Interviewer: The target is bacterial ribose-5-phosphate isomerase B.

Target sequence: MSKKIFLATDHGAFEQKEAVKKFLIEEGYEVVDLGTHSIDSCHYPEYAVSLAKAVQKEGKGILLCGSGIGVCMVANKFKGIRAALCHNVDLARLSREHNNANVICFGGRISTSEEVLAMTKVWLATEFEGGRHQTRIDMFTDLGEN

Starting minibinder: SKEKAIAQLMKAVRIAFEVGGPERQLPYVLRMLPSVAEERDMSEEEVKALLERVMREFEEAKAAAQ

Every structure and binding outcome here is predicted, and none is measured.

Does the binder substitution A to L at position 12 undermine what the starting design does well?

Designer: No, it builds on it, improving predicted binding. In helix 1, alanine rests against the target's V122, while leucine also reaches R93 and A125, probably filling spare room. The binder's R31 gains contact with target D90, and its S35 hydrogen-bonds to target R93. This design becomes the incumbent.

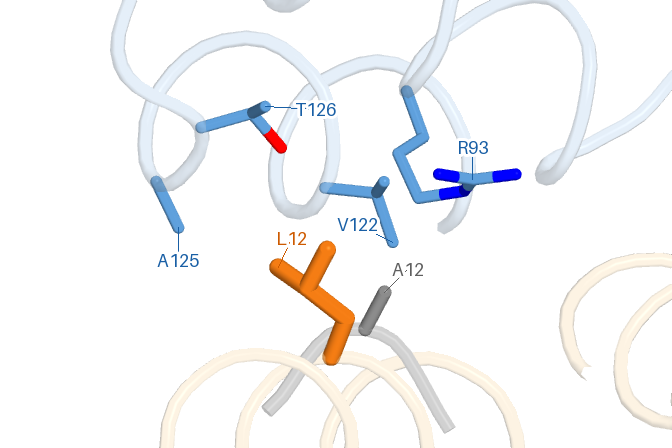
A to L at position 12, with the old side chain gray, the new one orange and target R93, V122, A125 and T126 blue. These views use one predicted model apiece and draw its polar contacts as dashes; only those that persist from model to model count as bonds in the text.

Interviewer: Assess whether Q to N at position 8, R to K at 24, V to L at 36 and E to I at 39 together damage binding.

Designer: They do; predicted binding suffers badly, and no reliable complex emerges. In the incumbent, Q8 hydrogen-bonds to the target's A125 backbone, R24 pairs with its E115, V36 grazes its R93 and E39 hydrogen-bonds to its H98. No single substitution can be blamed.

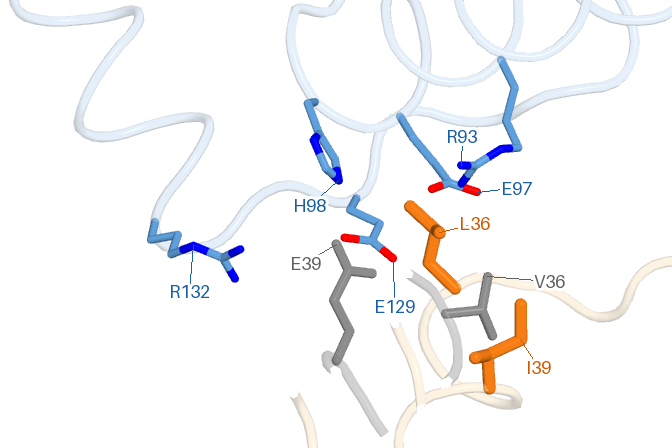
V to L at position 36 and E to I at 39, overlaid on the incumbent's pose near target R93, H98 and E129.

Interviewer: Can Q to R at position 8 be regarded as beneficial?

Designer: No, it is predicted to be inconsequential. Arginine gives up the hydrogen bond to target A125 and finds no lasting partner, suggesting that bond is dispensable. The incumbent keeps Q8.

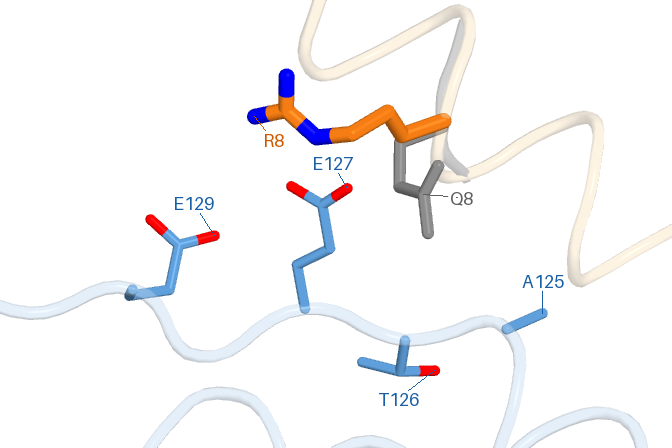
Q to R at position 8, beside target A125, E127 and E129.

Interviewer: True or false: combining Q to R at position 25, R to N at 31, V to T at 36 and E to K at 39 strengthens binding.

Designer: False; predicted binding gets far weaker. The original helix 2 residues touch target D90 and H98 and brush V89, R93 and E115. The variant cannot be placed with confidence, so the cause is unresolved.

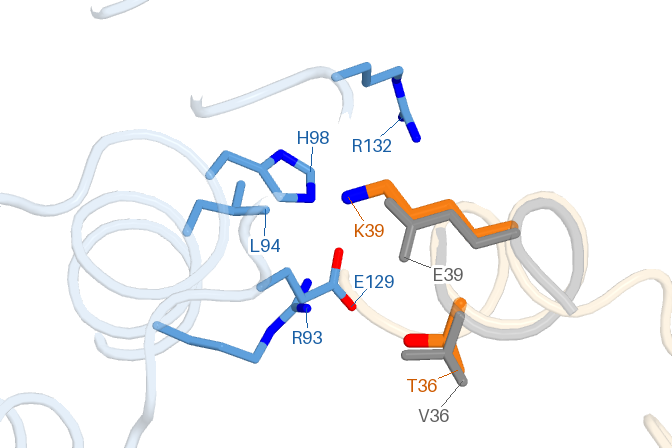
E to K at position 39 and V to T at 36, overlaid on the incumbent's pose near target R93, H98 and R132.

Interviewer: Is Q to R at position 8 with G to V at 20 an upgrade?

Designer: No, it's a steep predicted downgrade, with no dependable pose. R8 alone is neutral, so suspicion falls on valine. The binder's G20 lies just against target E114 and A118, where a branched side chain may not fit.

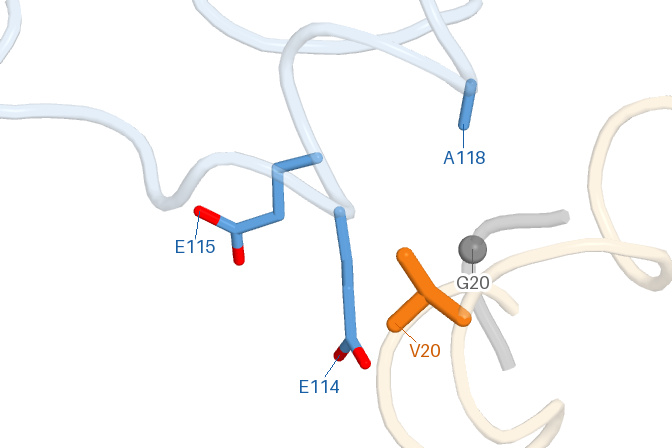
G to V at position 20, near target E114, E115 and A118.

Interviewer: Does I to L at position 15 make a better or a worse binder?

Designer: A much worse one, by prediction. Isoleucine in helix 1 lies against target K121 and V122, but leucine keeps only K121, and binder E39 loses its hydrogen bond to target H98. The two side chains are the same size, so shape probably matters.

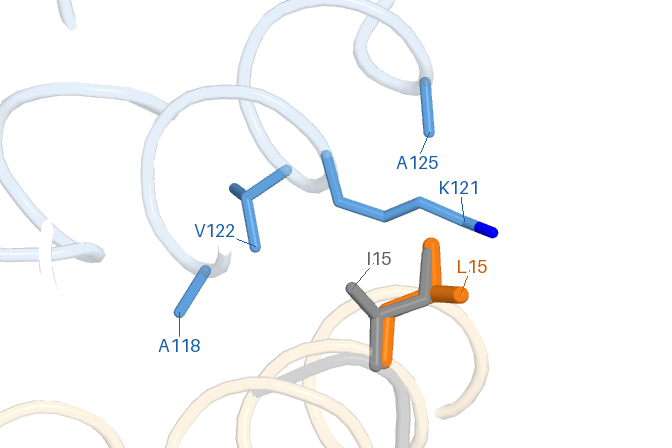
I to L at position 15, facing target K121 and V122.

Interviewer: Does V to A at position 19 with R to Q at 31 undermine the incumbent?

Designer: No, predicted binding improves, and both carry forward. Position 19 shifts from target L117 and A118 to A118 and K121, while glutamine keeps arginine's contact with target D90. Alanine may seat helix 1 more comfortably, but neither substitution is tested alone.

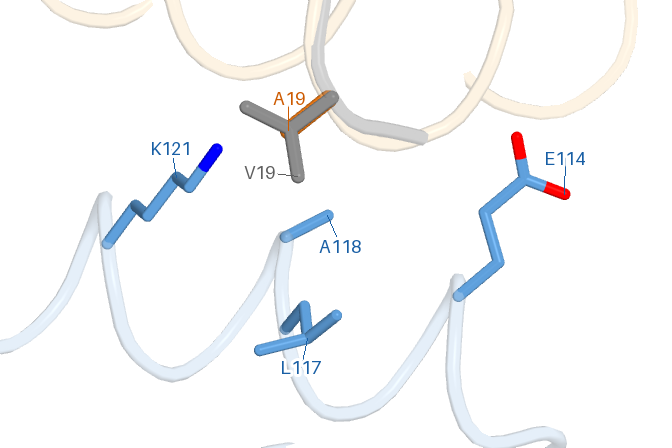
V to A at position 19, beside target L117, A118 and K121.

Interviewer: Assess whether L to R at position 12 with E to P at 39 damages binding.

Designer: It does; predicted binding suffers greatly, leaving no trustworthy pose. In this incumbent, L12 nestles against target R93, A125 and T126, and E39 bonds with target H98 and R132. Arginine could be repelled by target R93, and proline could disrupt helix 2.

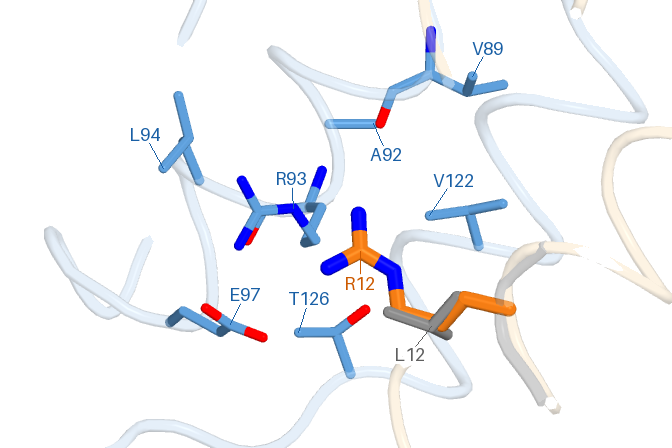
L to R at position 12, overlaid on the incumbent's pose near target R93, V122 and T126.

Interviewer: Is L to A at position 12 with E to A at 39 beneficial?

Designer: No, it is predicted to be highly detrimental. The binder's A12 only skims target R93 and V122, and its A39 has no stable partner. Binder Q8 gains contacts with target E97, T126 and E127, but apparently cannot compensate for the shortened side chains.

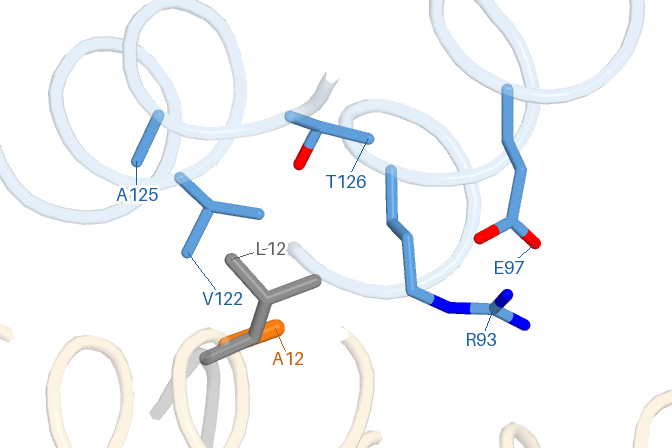
L to A at position 12, facing target R93, V122, A125 and T126.

Interviewer: True or false: I to M at position 15, A to V at 19, G to A at 21 and S to G at 35 together strengthen binding.

Designer: False; predicted binding falls sharply, and the binder's placement becomes uncertain. The substitutions alter the helix 1 surface facing target A118, K121 and V122, enlarge a loop glycine near target E114, and remove the hydroxyl bonded to target R93. Any of these might contribute.

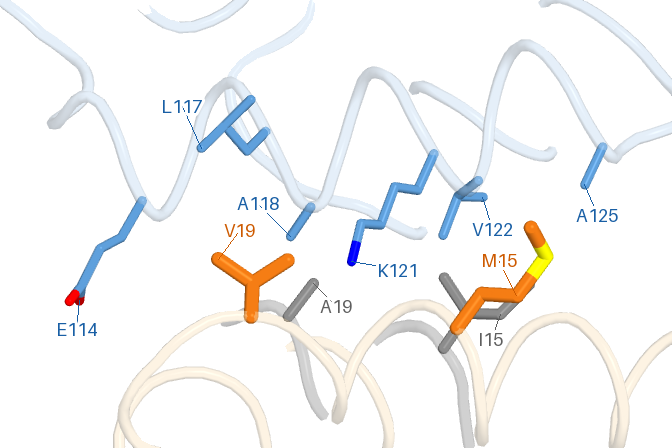
A to V at position 19 and I to M at 15, near target A118, K121 and V122.

Interviewer: Is the combination of Q to R at position 8, R to Q at 24, P to R at 34 and M to F at 42 an upgrade?

Designer: Yes, it's a predicted upgrade, and all four join the incumbent. R8 forms a salt bridge with target E129, and Q24 trades a salt bridge to target E115 for a hydrogen bond. The binder's V36 and E39 now engage target R93, while its S35 switches to target D90 and its L12 leaves target A125. Positions 34 and 42 make no lasting target contact before or after, though removing proline may steady helix 2. R8 alone was neutral earlier, so the credit stays with the group.

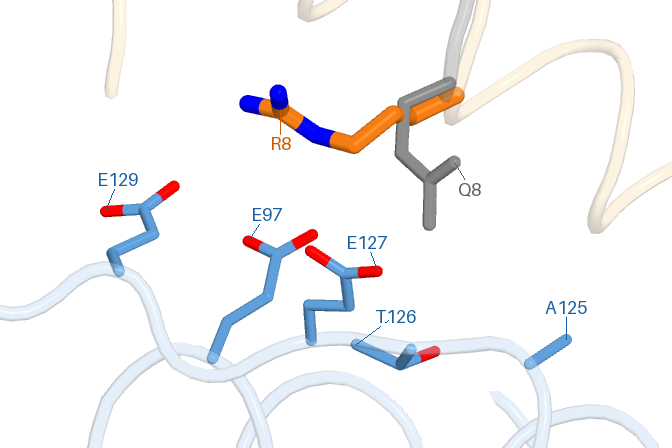
Q to R at position 8, near target E97, A125 and E129.

Interviewer: Does Q to M at position 25 with V to A at 29 make a better or a worse binder?

Designer: A far worse one, in the prediction. Methionine presses on target V89 and A118, which glutamine only brushes, while alanine loses valine's light touch on V89. Binder M32 also loses target R93. Helix 2 may be shifting, at a cost the new contacts do not repay.

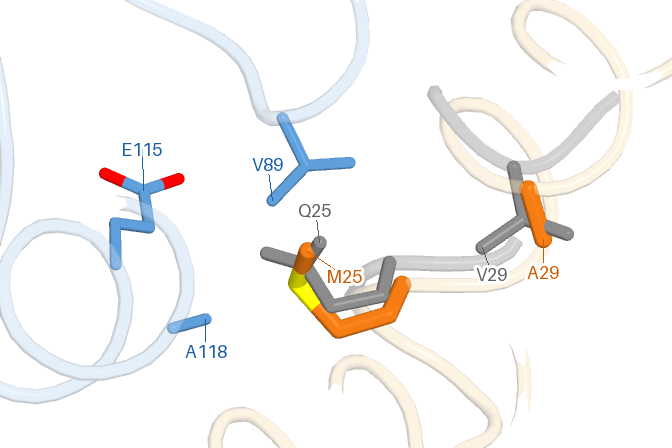
Q to M at position 25 and V to A at 29, beside target V89, E115 and A118.

Interviewer: Does Q to L at position 31 with E to R at 39 undermine the incumbent?

Designer: Yes, it severely undermines predicted binding. Leucine still meets target D90, but offers that charge no polar partner. Arginine bonds with target H98 and E129, yet glutamate's salt bridge to target R93 disappears, as does binder V36's contact there. Either substitution could be responsible.

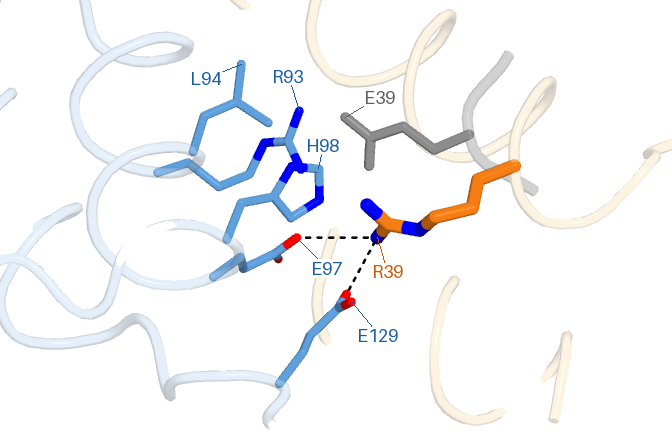
E to R at position 39, among target R93, E97, H98 and E129.

Interviewer: Assess whether L to P at position 12 with E to M at 39 damages binding.

Designer: It does; predicted binding suffers heavily. Proline keeps target R93 but loses V122, and may distort helix 1. Methionine still touches target H98 but, being uncharged, cannot form the salt bridge to R93.

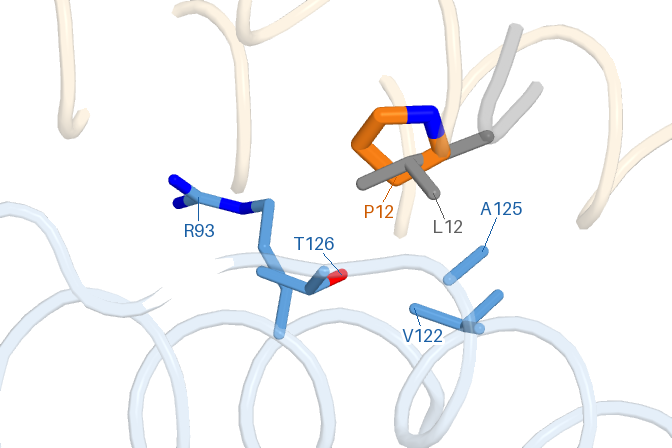
L to P at position 12, facing target R93 and V122.

Interviewer: Can R to M at position 40 be regarded as beneficial?

Designer: No, it is predicted to be detrimental. This helix 2 arginine forms a salt bridge with target E129, whereas methionine holds no contact. Nothing else is substituted, so the charge pair probably contributes.

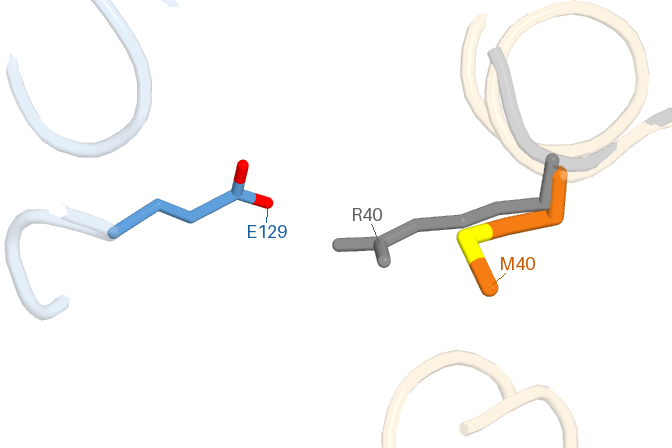
R to M at position 40, near target E129.

Interviewer: True or false: Y to K at position 28 with R to E at 40 strengthens binding.

Designer: False; predicted binding gets much weaker. Lysine still reaches target N88 but lacks tyrosine's broad ring. Glutamate loses the bridge to target E129 and may repel it. Their shares of the loss cannot be separated.

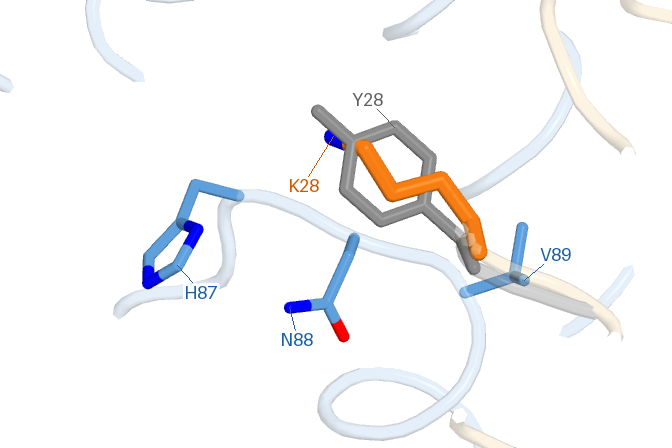
Y to K at position 28, beside target H87, N88 and V89.

Interviewer: Which design is best overall?

Designer: The incumbent carrying R8, L12, A19, Q24, Q31, R34 and F42, which is predicted to bind far better than the start.

Final sequence: SKEKAIARLMKLVRIAFEAGGPEQQLPYVLQMLRSVAEERDFSEEEVKALLERVMREFEEAKAAAQ

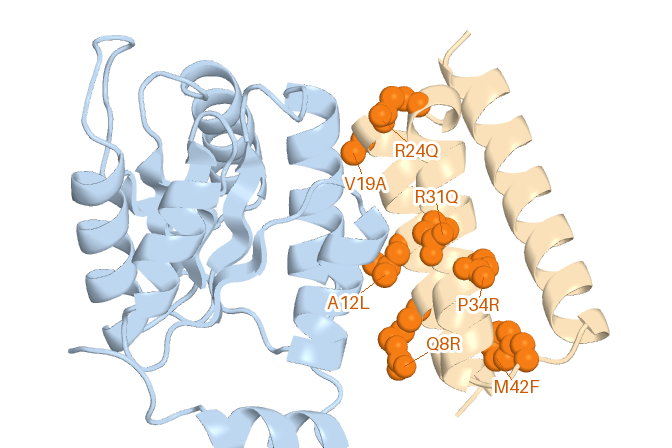
The final complex, with the target pale blue, the binder pale orange and side chains that differ from the start as orange spheres.

Interviewer: What does this target want from a binder?

Designer: On helix 1, the predictions favor closely fitted nonpolar side chains: leucine at 12 against target R93 and V122, isoleucine at 15 against K121 and V122, and alanines at 16 and 19 against V89 and A118. Positions 12 and 15 have the most direct evidence.

On helix 2, the favored design rests Y28 on target N88, M32 on target V89, D90 and R93, and V36 on target R93. Polar residues surround these: Q24 meets target E115, Q31 and S35 meet target D90, and acidic E39 pairs with target R93. Arginines at 8 and 40 pair with target E129, though only R40 shows a benefit in isolation.

The predictions disfavor leucine at 15 and losing the positive charge at 40. Less certainly, since these come in combinations, they also argue against bulk at 20, a small or charged residue at 12, replacing E39, and proline within either helix.